# Reworking a minibinder for phosphopantothenoylcysteine decarboxylase

Our target is human phosphopantothenoylcysteine decarboxylase.

Target sequence: MEPKASCPAAAPLMERKFHVLVGVTGSVAALKLPLLVSKLLDIPGLEVAVVTTERAKHFYSPQDIPVTLYSDADEWEIWKSRSDPVLHIDLRRWADLLLVAPLDANTLGKVASGICDNLLTCVMRAWDRSKPLLFCPAMNTAMWEHPITAQQVDQLKAFGYVEIPCVAKKLVCGDEGLGAMAEVGTIVDKVKEVLFQHSGFQQS

Starting binder: GITKEQLRELIRRAMKSRDKKEAILEFLEDFGYTVEDLLNSKPATLALVAKVVLDNDISEDDVDYAWDNYSEKLERNIKFLRDYLN

Predicted starting complex, target first:
Amino acid sequence: MEPKASCPAAAPLMERKFHVLVGVTGSVAALKLPLLVSKLLDIPGLEVAVVTTERAKHFYSPQDIPVTLYSDADEWEIWKSRSDPVLHIDLRRWADLLLVAPLDANTLGKVASGICDNLLTCVMRAWDRSKPLLFCPAMNTAMWEHPITAQQVDQLKAFGYVEIPCVAKKLVCGDEGLGAMAEVGTIVDKVKEVLFQHSGFQQS
Amino acid sequence: GITKEQLRELIRRAMKSRDKKEAILEFLEDFGYTVEDLLNSKPATLALVAKVVLDNDISEDDVDYAWDNYSEKLERNIKFLRDYLN
């Protein structure tokens, strides 16, 4: 029997963070992006970055986002200054988990069809399917009820992506229906579940 | 300025109207506001009025959340609404 020598002392390792990339799209639920980021940062060992679509920018202030925020213009600037992988490749490599919250009807349709015409959809098109991708649909009830929505959600699930289902909402006009993004607490709980399944990172 | 209940009424009118621009302008006139009064409104008002124009998808919870939590005016919303209402 020839035992291999083990390290004589297990020194504490350098802190290793779990990288969450948050994609935010053009739904009113994007108003909750600062809260979502704040709650994610409360989880020990998480590092968060955000990739935004242009339409989402109506709903949050960049000053309220205390982490790196990437938009389409950033890919152009980085591409001009580098000869090798573009920003969306760097982001998919950096991220351990992609959380798309909210995922609006427009982006759902693009991802289901393989269209990648902005930074976020390029990250998603190039996503490493061995890593978790969580998506949180949010859209008006008429769009939610359209038959193509269920097909497109089913297509994302067939890719191996995990739906965090939308919830009912009471519209200001008095109508009720599904289509609201899941509560931030529900989303954060799902991220925690993924972390518990990821060996070692939550023990620091 | 525009109160939370007035914001709900504005959104309600806009959501039910075939012509959101006209509905917004009529609300402003009915309540004695100018377009400039709207553009100087609380950030929640600017964001939600922009959203109802863009997507017609505003819940009661959205109004409550934005009113209590959305604190910073965005030039993007001001520019959008100025252009839309003129």
């Amino acid at each position: 029997m020839e035992p291999k020598a083990s390290c004589p002392a297990a020194a504490p390792l350098m802190e290793r963070k779990f990288h969450v990339l948050v994609g935010v799209t053009g739904s009113v639920a994007a108003l909750k992006l600062p809260l979502l980021v704040s709650k994610l940062l409360d989880i020990p060992g998480l590092e968060v970055a955000v990739v935004t679509t242009e339409r989402a920018k109506h709903f949050y202030s960049p000053q309220d986002i205390p982490v790196t925020l990437y938009s389409d213009a950033d890919e152009w600037e980085i591409w001009k200054s580098r000869s090798d992988p573009v920003l969306h490749i760097d982001l998919r490599r950096w991220a351990d988990l992609l959380l798309v919250a909210p995922l609006d009807a427009n982006t759902l349709g693009k991802v289901a069809s393989g269209i990648c015409d902005n930074l976020l959809t390029c990250v998603m098109r190039a996503w490493d399917r061995s890593k978790p991708l969580l998506f949180c649909p949010a859209m008006n009830t008429a769009m939610w009820e359209h038959p193509i929505t269920a097909q497109q959600v089913d297509q994302l699930k067939a890719f191996g992506y995990v739906e965090i289902p939308c919830v009912a909402k009471k519209l200001v006009c008095g109508d009720e229906g599904l289509g609201a993004m899941a509560e931030v607490g529900t989303i954060v709980d799902k991220v925690k579940e993924v972390l518990f399944q990821h060996s070692g990172f939550q023990q620091s | 300025g525009i109160t939370k209940e007035q914001l709900r009424e504005l959104i309600r009118r806009a959501m039910k109207s075939r012509d959101k621009k006209e509905a917004i302008l009529e609300f402003l006139e009915d309540f004695g506001y100018t377009v400039e009064d709207l553009l100087n409104s609380k950030p929640a008002t600017l964001a939600l009025v922009a959203k109802v124009v863009l997507d017609n998808d505003i819940s009661e919870d959205d109004v409550d959340y934005a009113w209590d939590n959305y604190s910073e005016k965005l030039e993007r919303n001001i520019k959008f609404l100025r252009d839309y209402l003129n």

Every structure and binding effect here comes from computation rather than measurement.

## Y70F and L74D

With Y70F and L74D, the complex is predicted to hold together about as before. Both are loop positions. F70 keeps the tyrosine's contacts with target L31, F59 and Y60, so the hydroxyl looks dispensable. D74 gives up the leucine's packing against target H58, Y60 and S61, while elsewhere one salt bridge forms and another breaks. The starting binder remains our best so far, the incumbent.

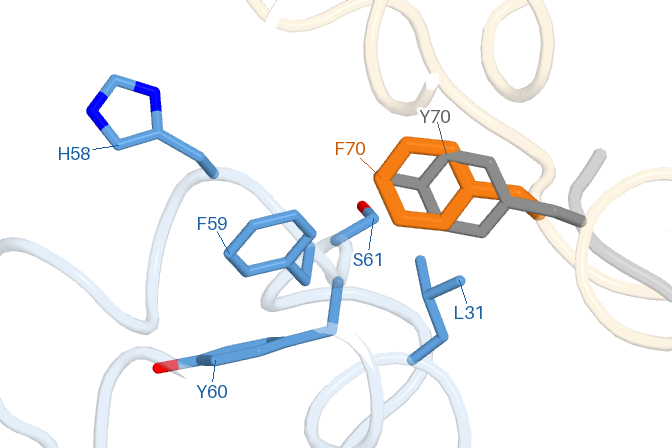
Y70F near target L31, F59 and Y60, with the old side chain gray, the new one orange and target residues blue. Dashes in these pictures mark polar contacts in a single prediction; the text follows the consensus of the predictions, so the two can differ.

## M15R, I58P, E72G and N77L

Swapping in M15R, I58P, E72G and N77L is expected to leave a far weaker binder. This mutant cannot be placed reliably on the target, so we have only the old contacts to reason from. Binder I58 makes a backbone hydrogen bond with target V172, which proline, lacking an amide hydrogen, could disrupt. But we also remove M15 from target L171 and C173, E72 from target S61, and N77 from target H58, so no single mutation takes the blame.

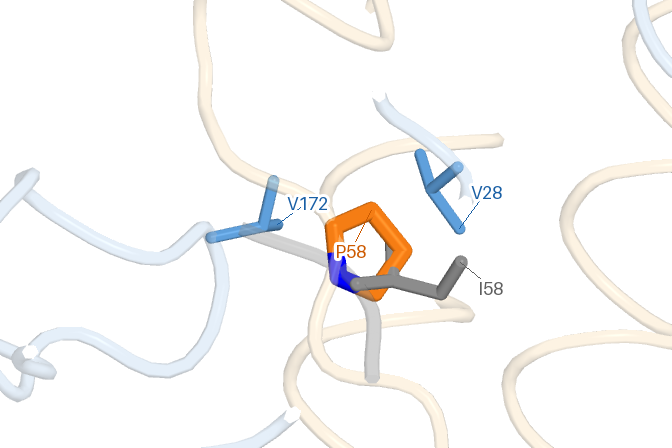
I58P with target V28 and V172.

## A47I, S59T, Y70A and S71T

Here's what A47I, S59T, Y70A and S71T do to this binder: they raise its predicted affinity. In helix 4, I47 rests against target L31 and F59, which alanine only grazed, while A70 lets go of that same hydrophobic patch. The isoleucine may be taking over the tyrosine's job. In the loops, T59 stays against target K169 and T71 adds a hydrogen bond to target D64. We carry all four forward.

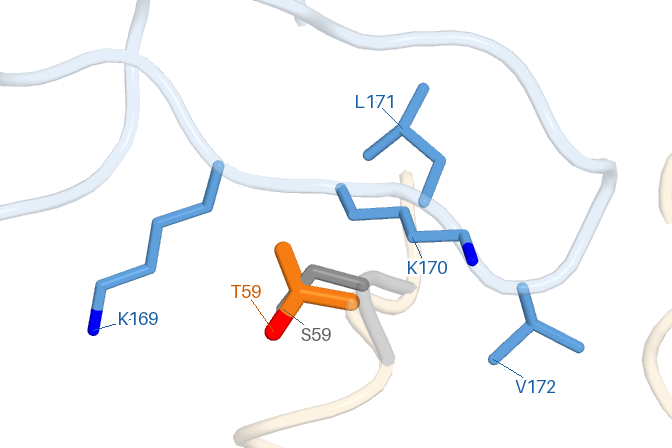
S59T beside target K169 through V172.

## E72G and L74N

Against the target, the mutant with E72G and L74N is modelled to bind about as well as the incumbent. Glycine drops the hydrogen bond to target S61. Asparagine trades the leucine's packing on target Y60 and S61 for a hydrogen bond to the backbone of target K57. These changes may offset each other, or each may matter little. The incumbent stays.

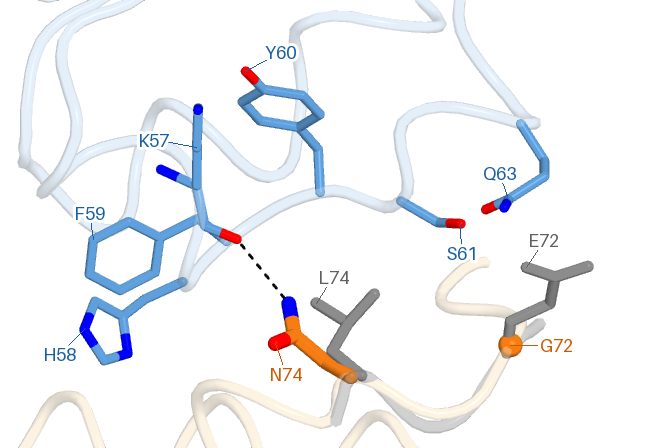
L74N and E72G with target K57 through S61, and Q63.

## K51L, T59D, E72Q and R76H

Owing to K51L, T59D, E72Q and R76H, the modelled complex weakens. D59 gains a salt bridge with target K169, and Q72 hydrogen-bonds to target S61 and Q63. However, H76 in helix 6 loses the salt bridge to target E54, and L51 loses touch with target S27. Unmutated residues shift too: binder I47 leaves its hydrophobic patch, and binder E60 loses its backbone bond to target K170. The losses appear to outweigh the gains.

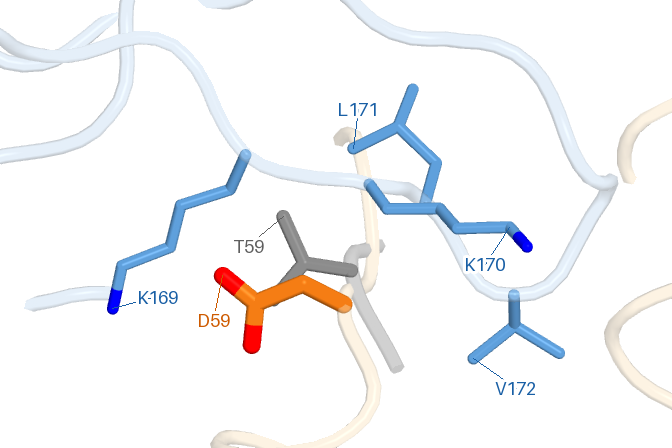
T59D beside target K169 through V172.

## I47A, N56D and E72Y

Swapping in I47A, N56D and E72Y leaves predicted binding about equal, so we keep the incumbent. Alanine surrenders most of the contact with target L31 and F59. Perhaps in compensation, loop residue D56 finds a hydrogen bond to the backbone of target V28, and Y72 spreads over target S61, Q63 and D64.

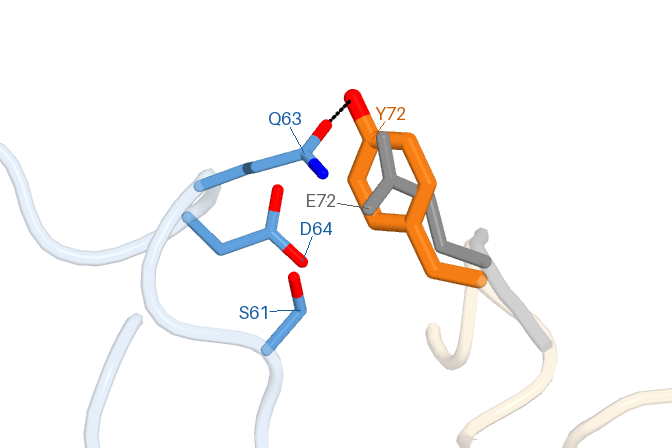
E72Y with target S61, Q63 and D64.

## A66I, N69H and E72Y

Here's what A66I, N69H and E72Y do: they sharply lower computed affinity. In helix 5, I66 touches target L31 as alanine did, and position 69 still has no lasting contact. Y72 again covers target S61, Q63 and D64, this time without a hydrogen bond. Binder I47 slips off target L31, and binder D57 changes partners. These contacts don't explain so large a drop.

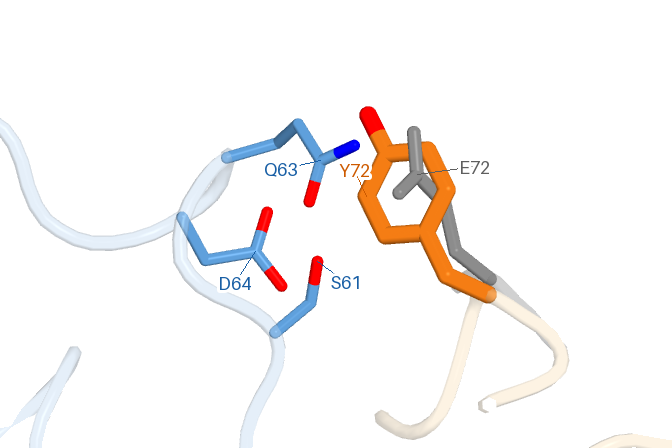
E72Y in this mutant, beside target S61, Q63 and D64.

## I11L, I47Y and D57Q

The mutant carrying I11L, I47Y and D57Q is predicted to bind the target worse than the incumbent. Y47 adds a hydrogen bond to the backbone of target F59, and loop residue Q57 adds one to target T141. Yet L11 in helix 1 only brushes target V172, where isoleucine sat snugly, and binder A66 comes away from target L31. Extra hydrogen bonds may not repay a poorer hydrophobic fit.

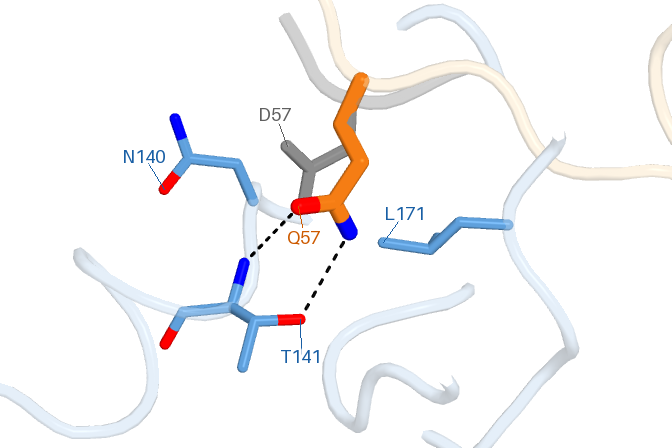
D57Q with target N140, T141 and L171.

## D55N and N77T

Owing to D55N and N77T, the complex is expected to weaken. Loop residue 55, previously just within reach of target N140, now bonds to it through its own backbone. In helix 6, N77 was hydrogen-bonded to both the backbone and side chain of target H58, and the shorter threonine keeps neither bond. That is a plausible cost, although binder I47 also loses its packing.

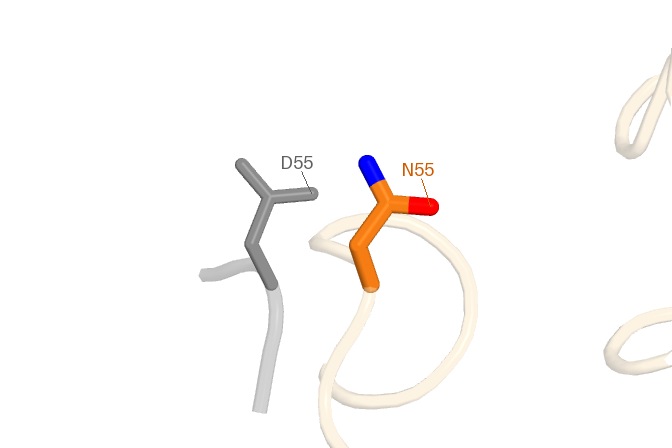
D55N, with no target residue near enough to draw.

## T59Y, E72Q and L74E

Swapping in T59Y, E72Q and L74E leaves a binder that is modelled as weaker. Y59 reaches beyond target K169 to L171, G177 and A180. Q72 loses its hydrogen bond to target S61, while E74 gains one there but leaves target Y60. Binder D61 also loses its salt bridge to target K32, so the larger local footprint may come at a price elsewhere.

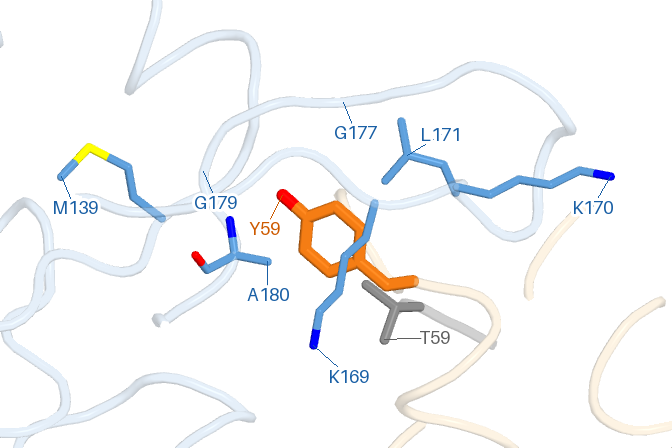
T59Y among target residues including K169, L171, G177 and A180.

## D61Q and L74W

Here's what D61Q and L74W do to predicted affinity: they lower it drastically. No trustworthy bound arrangement emerges. In the incumbent, D61 in helix 5 forms salt bridges with target K32 and K169, which neutral glutamine cannot do. Tryptophan may also be too bulky where leucine met target Y60 and S61. We cannot separate the two effects.

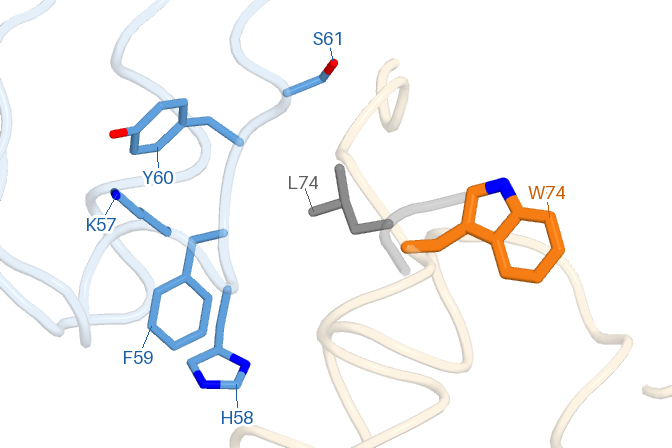
L74W beside target K57 through S61.

## K51Q, E72Y and L74N

Against the target, the mutant with K51Q, E72Y and L74N is computed to bind better than the incumbent. Q51 in helix 4 releases target S27 but keeps V28 and F59. Y72 touches target S61 without the former hydrogen bond, and N74 again bonds to the backbone of target K57. Removing a charge beside hydrophobic residues may help, but nothing isolates that effect, and uncharged L51 belonged to a losing mutant. All three mutations go forward.

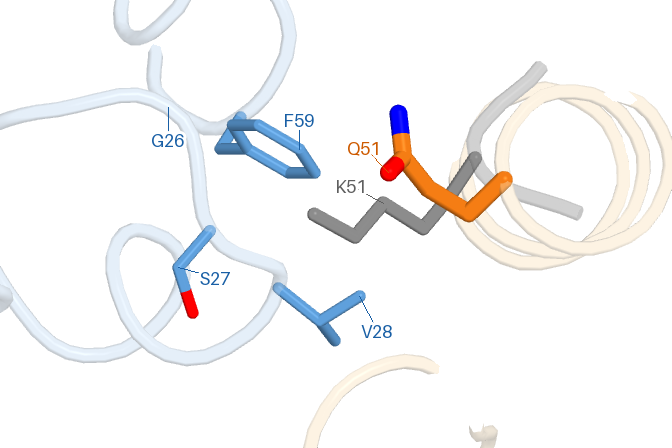
K51Q with target G26, S27, V28 and F59.

## T59D and Y72G

With T59D and Y72G, the modelled complex stays about as stable, and the incumbent stands. D59 lies against target K169 as threonine did, this time without a salt bridge. G72 retains only a glancing contact with target S61, which suggests that the tyrosine ring is not essential.

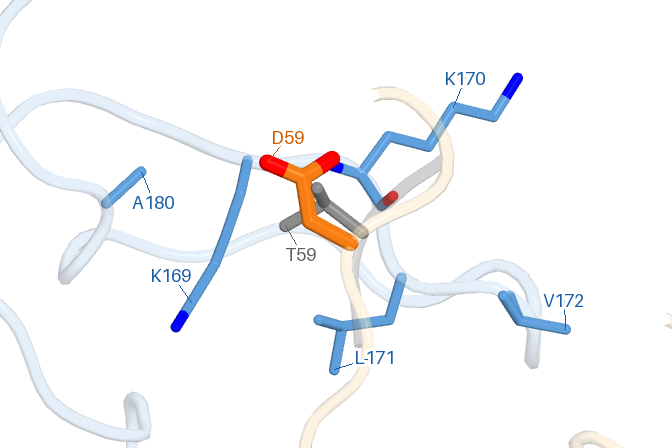
T59D with target K169 through V172, and A180.

## T59V, T71N, Y72L and N74H

Swapping in T59V, T71N, Y72L and N74H is predicted to leave a weaker binder. V59 and L72 preserve the packing on target K169 and S61, respectively. But N71 loses the hydrogen bond to target D64, H74 loses the one to target K57, and binder D61 loses its salt bridges. Together, these missing polar contacts could account for the decline.

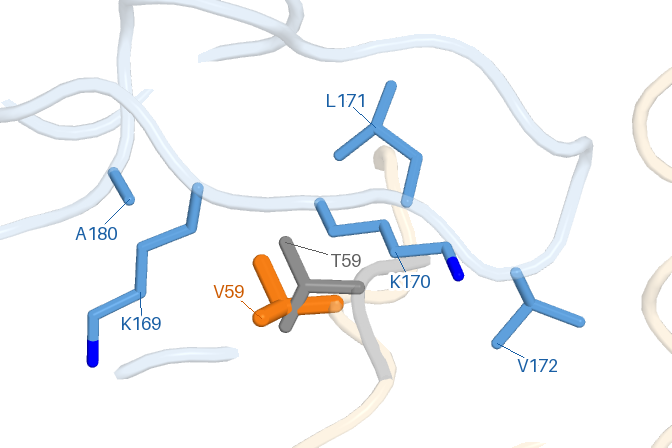
T59V with target K169 through V172, and A180.

## R12Q, M15F, Y72V and N77S

Here's what R12Q, M15F, Y72V and N77S do: they leave computed affinity roughly unchanged. In helix 1, Q12 gains a hydrogen bond to the backbone of target V172, while F15 keeps target C173 but loses L171. V72 still meets target S61. In this incumbent N77 hardly reaches target H58, which may be why serine is tolerated. We adopt none of these.

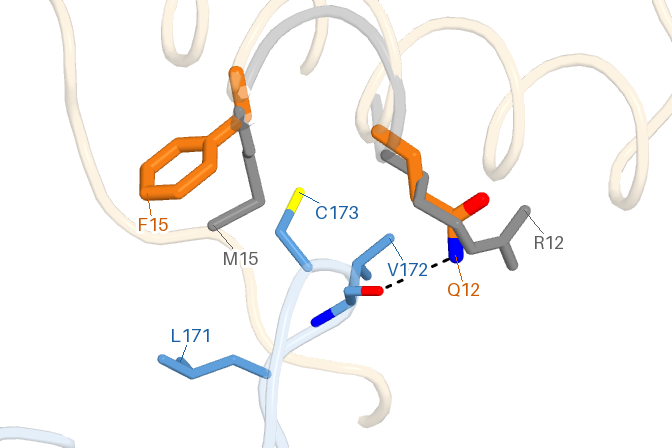
R12Q and M15F with target L171, V172 and C173.

## Y72P and R76E

The mutant with Y72P and R76E is expected to bind the target better than the incumbent. Proline moves the loop's contact from target S61 to F59 and Y60, aromatic partners that suit its nonpolar ring. E76 exchanges the salt bridge with target E54 for a hydrogen bond to target H58. Either could be responsible, and both enter the incumbent.

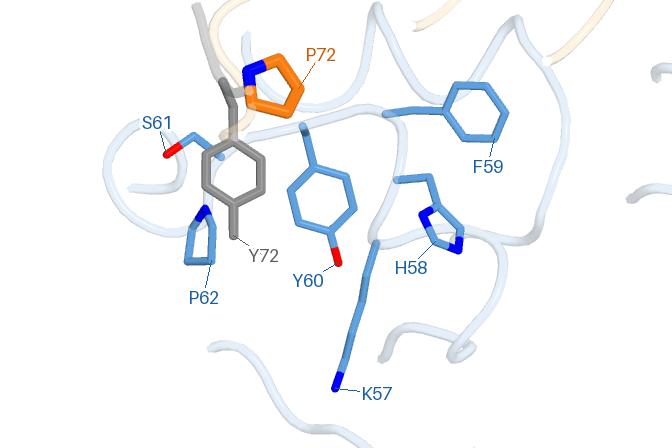
Y72P beside target K57 through P62.

## Q51A, P72E and E76R

Owing to Q51A, P72E and E76R, the predicted complex strengthens, giving us a new incumbent. E72 returns to target S61, and R76 regains its salt bridge with target E54. A51 still touches target V28 and F59, while binder L54 now meets target H58 and binder N56 bonds to the backbone of target V28. The small alanine may let its neighbours settle closer, though it is never tested alone.

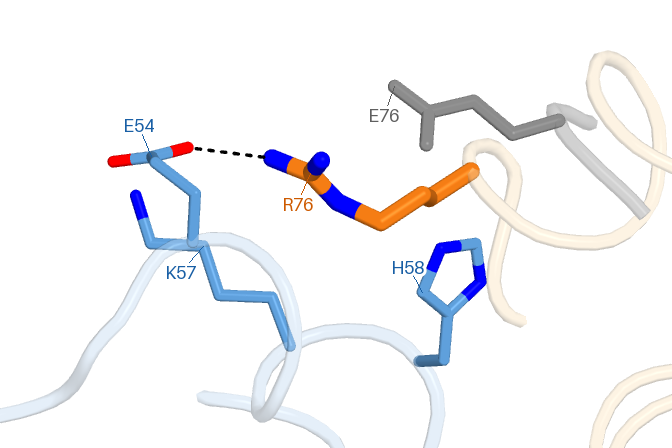
E76R with target E54, K57 and H58.

## What this target wants

That last mutant ranks best in the series, with predicted binding far better than the start. It carries A47I, K51A, S59T, Y70A, S71T and L74N.

Final binder: GITKEQLRELIRRAMKSRDKKEAILEFLEDFGYTVEDLLNSKPATLILVAAVVLDNDITEDDVDYAWDNATEKNERNIKFLRDYLN

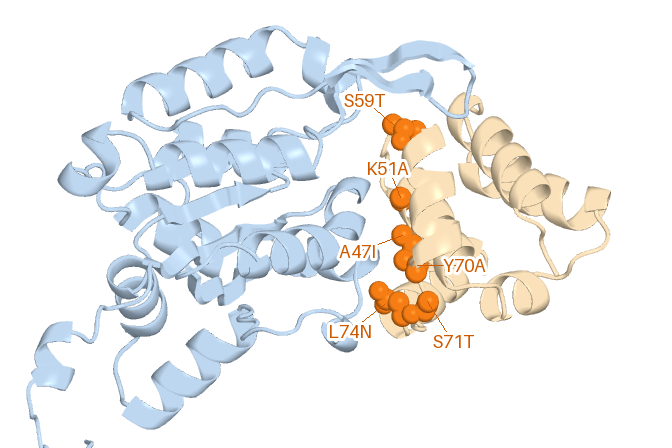
The final complex, with the target pale blue, the binder pale orange and side chains that differ from the start as orange spheres.

The predictions favor a binder that grips target K169 through C173 with both backbone and side chains. Binder I58 and E60 supply the backbone hydrogen bonds, I11 and M15 the hydrophobic cover, and an acidic D61 links target K32 and K169. Around target V28 and F59, they favor modest nonpolar side chains, with isoleucine at binder position 47 and alanine at 51.

Around target K57 and H58, the preference is mostly polar: hydrogen-bonding asparagines at binder positions 74 and 77, with binder F80 resting on the histidine. Binder position 76 appears in improved mutants as either arginine or glutamate, and position 72 accepts many side chains.

The predictions argue against proline at binder position 58, neutralizing 61, and bulky rings at 59 or 74. Each warning comes from combined mutations, so each is tentative. Above all, they favor preserving the existing network, because a new contact in one place often comes with losses in another.